Engineer: My nanobody covers a patch of strands and loops, part hydrophobic and part polar, on a cyclic nucleotide-binding domain-containing protein from Bacteroidota.

The target is: MKRVLFFLGQLNDRDVEWMIHNGNKLELPAGYTLINKGECIDSLFIVLSGQLSVFSDSNNRDAIAKLEAGEIVGEMSFLESRPPSVSVVVTLPSVVYQISRDTISARMAENPEFRSNFYYALALFLSNRLRKTTDQLGYGNPEEEDLIDTNILDGVAQAGSRFGQILHRFSEV

The starting binder is: EVQLVESGGGLVQTGDSLRLSCAASGSDLSKYPMAWFRQAPGKQRELVARVGLGNLTGYADFAKVRFTISRDTAKQTVYLQMSSLRPEDTAVYYCAVEYAPEWYWGQGTQVTVSS

Numbering runs sequentially along each chain, without an antibody scheme. What holds them together?

Analyst: These structures and binding effects, however plausible, are computed rather than measured. In the binder's CDR2, L53 rests against target L28, P29 and Y32, L56 meets target F45, and R50 forms a salt bridge with target E39. CDR1 and framework residues add packing. Each trial changes the binder and is compared with the parent, the best design so far.

Engineer: How does G54V change affinity for the target?

Analyst: It is predicted to lower it sharply. Binder G54, in CDR2, only grazes target L26, and the valine variant has no reliable pose. The loop may need glycine's small size or backbone freedom.

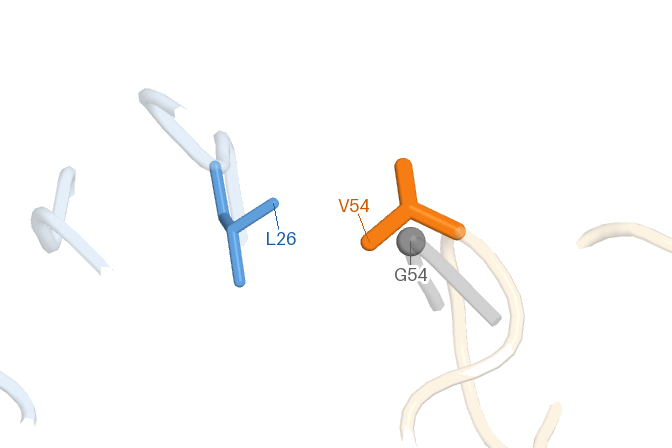
G54V near target L26, with the old side chain gray, the new one orange and target residues blue. Each close-up shows one of several predicted models, with close polar atoms joined by dashes; the text counts only contacts that most of the models share.

Engineer: Which direction does affinity move with Y59E?

Analyst: Far downward, in the prediction. Binder Y59, in CDR2, makes a backbone-to-backbone hydrogen bond with target C40. Glutamate could make that bond too, yet no convincing complex forms, so the ring may help position this stretch.

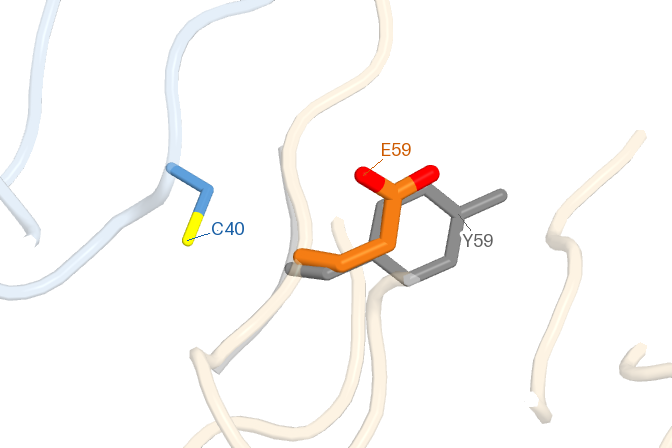
Y59E beside target C40.

Engineer: Is G58K worth synthesizing for tighter binding?

Analyst: No, it is expected to bind much worse. Binder G58, also in CDR2, lightly touches target E39, C40 and I41. Lysine leaves the docking uncertain despite the nearby acid, perhaps for lack of room.

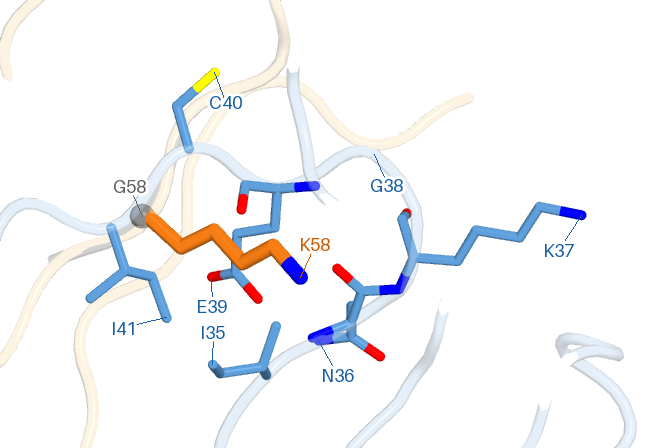
G58K overlaid on the parent's pose, along target I35 through I41.

Engineer: Quick check on L56I: gain, loss, or wash?

Analyst: A predicted loss. Leucine packs against target F45, whereas the isoleucine variant cannot be placed with confidence. Both are hydrophobic, so branching closer to the backbone may fit less well.

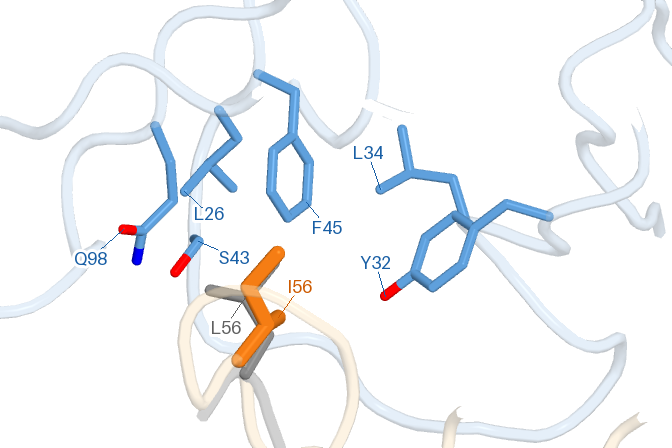
L56I among target L26, L34, F45 and Q98.

Engineer: Is L53N a favourable change?

Analyst: No, it is modelled as strongly unfavourable. Binder L53 covers target L28, P29 and Y32, and its backbone hydrogen-bonds to that tyrosine. Asparagine yields no dependable pose, plausibly because a polar amide suits this greasy patch poorly.

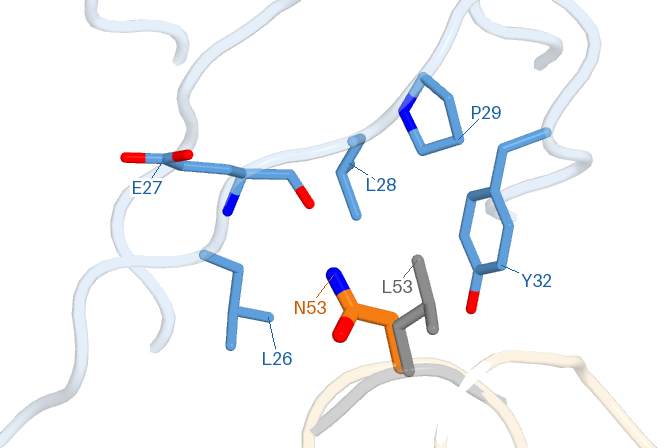
L53N overlaid on the parent's pose, near target L28, P29 and Y32.

Engineer: What does G58N do to affinity?

Analyst: Predicted affinity falls steeply. Glycine's light contact with target E39, C40 and I41 gives way to an unresolved arrangement. Together with lysine, this suggests little tolerance for a side chain here.

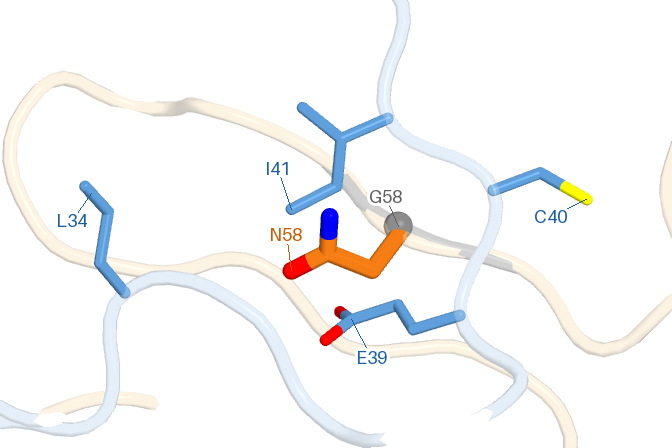
G58N overlaid on the parent's pose, near target E39, C40 and I41.

Engineer: Which way does affinity move with L56I/A100W/P101L?

Analyst: Upward, as computed, and this becomes the parent. In binder CDR3, A100 only brushes target G31, while W100 packs against target A30, G31, V89 and T91 and bonds to G31 backbone to backbone. Binder P101 has no steady partner, while L101 reaches target F55 and V89. Binder I56 keeps target F45 and adds target Q98.

The pose also shifts. Binder K31 and Y32 now meet target P29, and binder Y32 bonds to the target A30 backbone. Binder L53, Y59 and D61 lose their contacts with target P29, C40 and P83, respectively. Broader hydrophobic coverage may explain the gain, but this trial cannot separate the three changes.

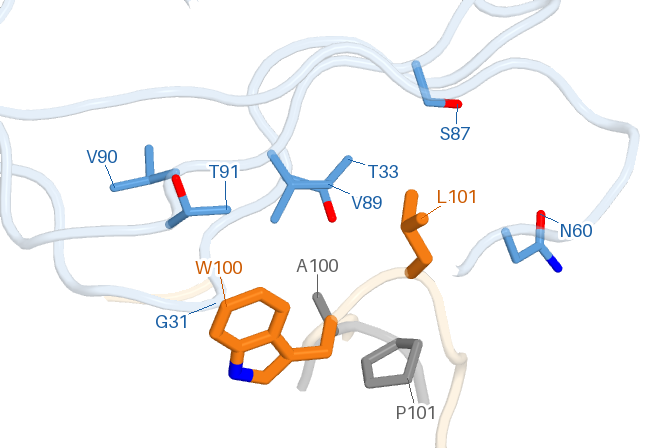
A100W/P101L near target G31, V89 and T91, with the old binder overlaid on the new pose.

Engineer: Is L101F worth making if I want tighter binding?

Analyst: No, predicted binding is far weaker. Leucine fits against target F55 and V89, but phenylalanine gives no trustworthy pose. Its rigid ring may be too bulky for the space.

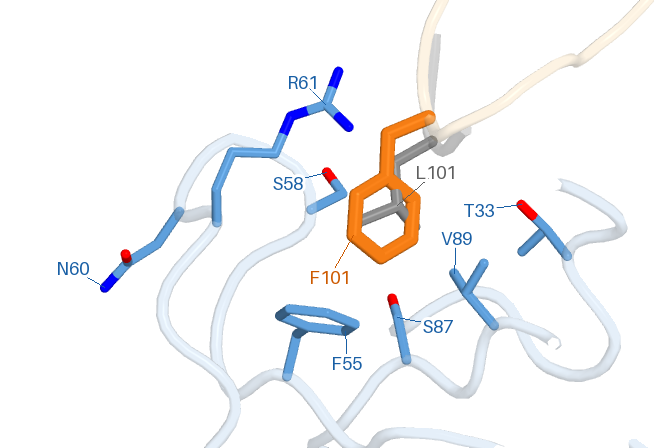
L101F among target T33, F55, N60 and V89.

Engineer: Is W100A a gain, a loss, or a wash?

Analyst: A large computed loss. Without the indole across target A30, G31, V89 and T91, the docking becomes unreliable. This single reversal shows that the parent depends on its tryptophan, presumably for that broad packing.

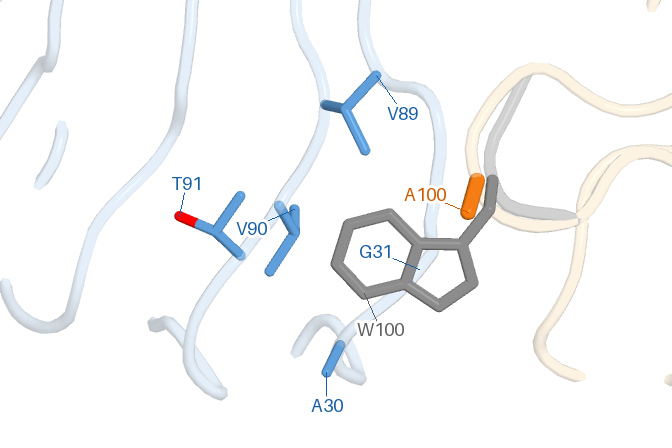
W100A beside target A30, G31, V89 and T91.

Engineer: Would W100P favour binding?

Analyst: No, the prediction is heavily against it, and no clear pose emerges. Proline lacks both the ring system that spans target A30, G31, V89 and T91 and a backbone NH, which the hydrogen bond with G31 may require.

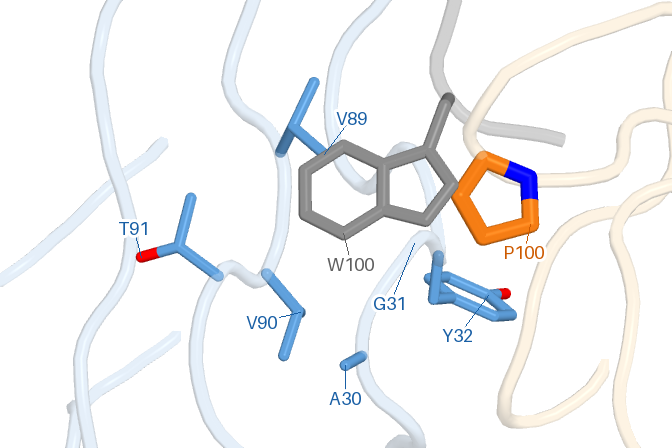
W100P overlaid on the parent's pose, near target A30, G31 and V89.

Engineer: How does I56M affect affinity?

Analyst: It is predicted to raise it, and the change is carried forward. Methionine touches the same target residues, F45 and Q98, so its flexible, unbranched chain may simply settle better. Elsewhere, the binder W100 backbone gains a hydrogen bond to target R61, while binder R50 loses its salt bridge with target E39.

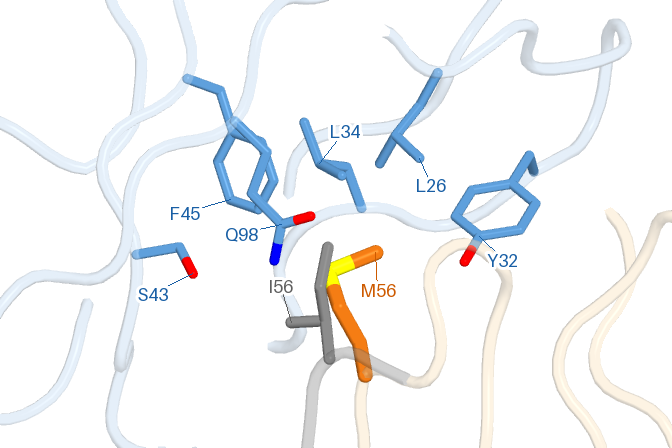
I56M among target L26, F45 and Q98.

Engineer: Where does affinity go with E98Q?

Analyst: Upward in the prediction, making this the parent. Both versions of this binder CDR3 residue lie against target T33 and hydrogen-bond to target N36. Binder R50 regains its bridge to target E39, and binder M56 reaches target L26. Shedding a negative charge may help, though the unchanged local contacts do not explain the gain.

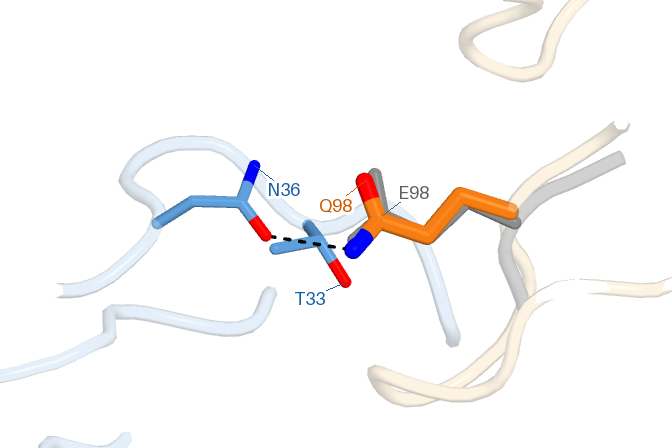
Binder E98Q beside target T33 and N36.

Engineer: Does binder Q98T merit synthesis?

Analyst: No, it is expected to bind worse. Threonine hydrogen-bonds to target T33 but gives up glutamine's packing there and its bond to target N36. It is probably too short to serve both.

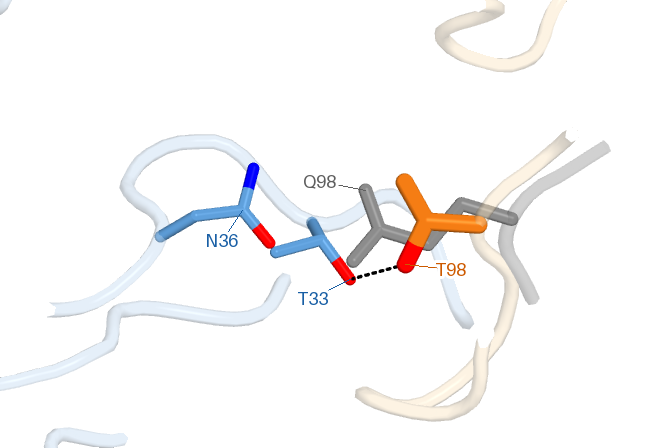
Binder Q98T beside target T33 and N36.

Engineer: And R50T/G58R/L101P: gain, loss, or wash?

Analyst: A heavy predicted loss, with no credible docking. In the parent, R50 pairs with target E39, G58 has no steady contact, and L101 touches target T33, F55, N60 and V89 while its backbone bonds to T33. A lost charge, crowding and lost packing could each contribute.

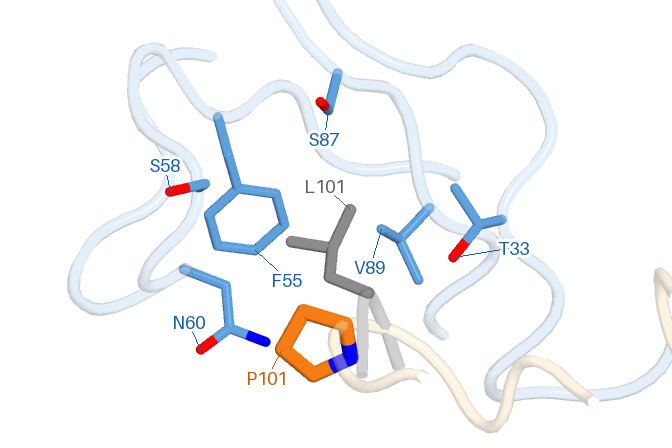
L101P overlaid on the parent's pose, near target T33, F55, N60 and V89.

Engineer: Is L53K favourable for binding?

Analyst: No, it is computed to be very unfavourable. Leucine's packing against target L28 and Y32 gives way to an uncertain pose. As with asparagine, the likely problem is a polar group on a hydrophobic surface.

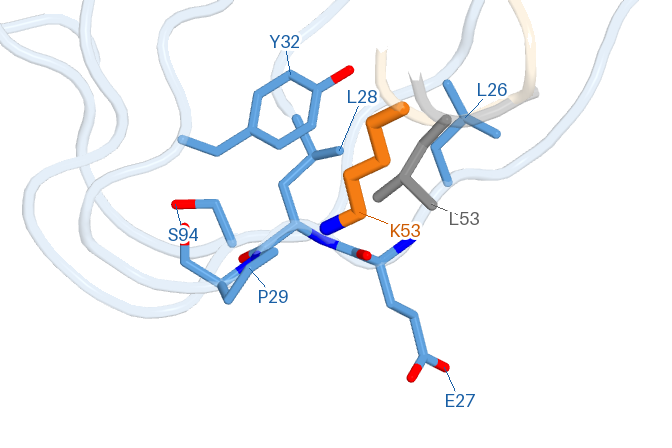
L53K overlaid on the parent's pose, near target L28, P29 and Y32.

Engineer: How does W100P change affinity in the current parent?

Analyst: It again lowers predicted affinity greatly. Proline holds none of tryptophan's contacts, and the binder shifts, its K31 and Y32 leaving target P29 and its Y32 releasing target A30. New hydrogen bonds from binder R50, Y59 and Q98 to the target backbone apparently cannot compensate.

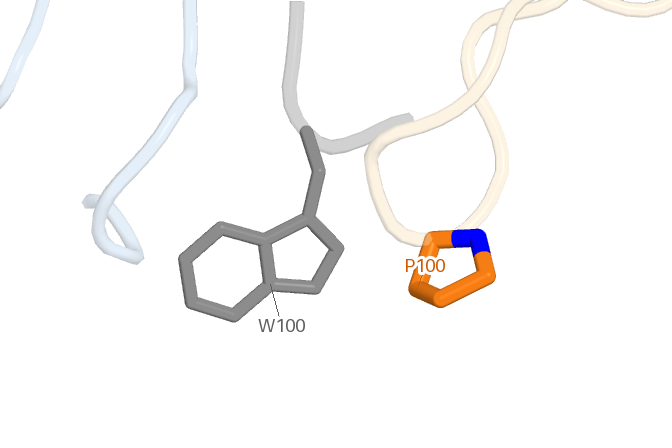
W100P, with the old binder overlaid on the new pose.

Engineer: Which direction does binder Q98D take affinity?

Analyst: Steeply downward, as modelled. Aspartate bonds to target T33 but loses the packing there and the bond to target N36. Binder Y99 also leaves target G31, and binder L101 loses its backbone bond to target T33. Short reach and negative charge may compound each other, consistent with threonine and glutamate.

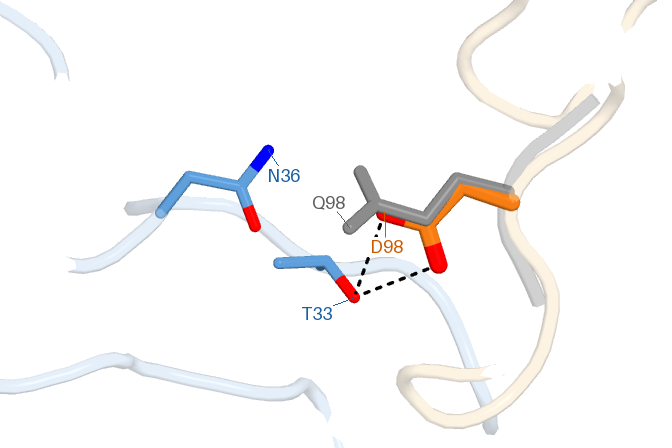
Binder Q98D beside target T33 and N36.

Engineer: Is M56G/Q98N/W100N worth synthesizing?

Analyst: No, expected binding is far worse. Binder M56 packs against target L26, F45 and Q98, binder Q98 spans target T33 and N36, and binder W100 covers the patch around target V89. With all three shortened, no pose is dependable, and their separate effects are unknown.

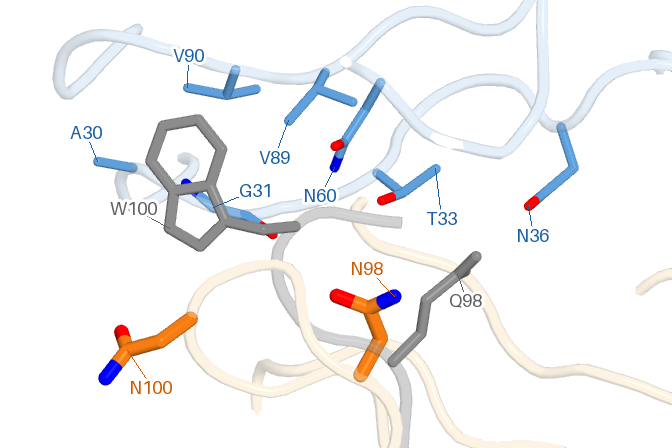
Binder Q98N/W100N overlaid on the parent's pose, near target G31, T33, N36 and V89.

Engineer: Which design is best overall?

Analyst: The one carrying L56M/E98Q/A100W/P101L. It is predicted to bind far better than the start, with moderate confidence in its interface.

Its sequence is: EVQLVESGGGLVQTGDSLRLSCAASGSDLSKYPMAWFRQAPGKQRELVARVGLGNMTGYADFAKVRFTISRDTAKQTVYLQMSSLRPEDTAVYYCAVQYWLEWYWGQGTQVTVSS

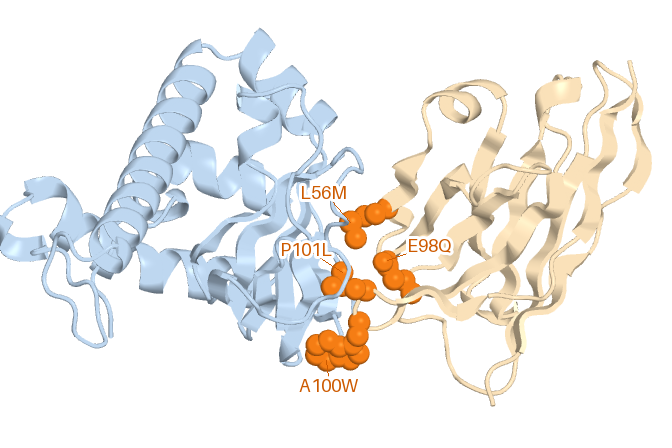
The final complex, with the target pale blue, the binder pale orange and side chains that differ from the start as orange spheres.

Engineer: What does this target want from a binder?

Analyst: The predictions favour closely fitted hydrophobic packing from two binder loops. In CDR3, that means tryptophan at 100 across target A30, G31, V89 and T91, and leucine at 101 against target F55 and V89, both with backbone hydrogen bonds. In CDR2, it means leucine at 53 against target L28 and Y32, and flexible methionine at 56 against target F45. They also favour a long, neutral amide at binder 98 reaching target N36, while binder R50 pairs with target E39 and CDR1 rests around target P29.

On the binder, they argue against polar residues at 53, short or acidic ones at 98, alanine or proline at 100, and phenylalanine at 101. Judging from the starting pose, they also favour keeping its G54, G58 and Y59.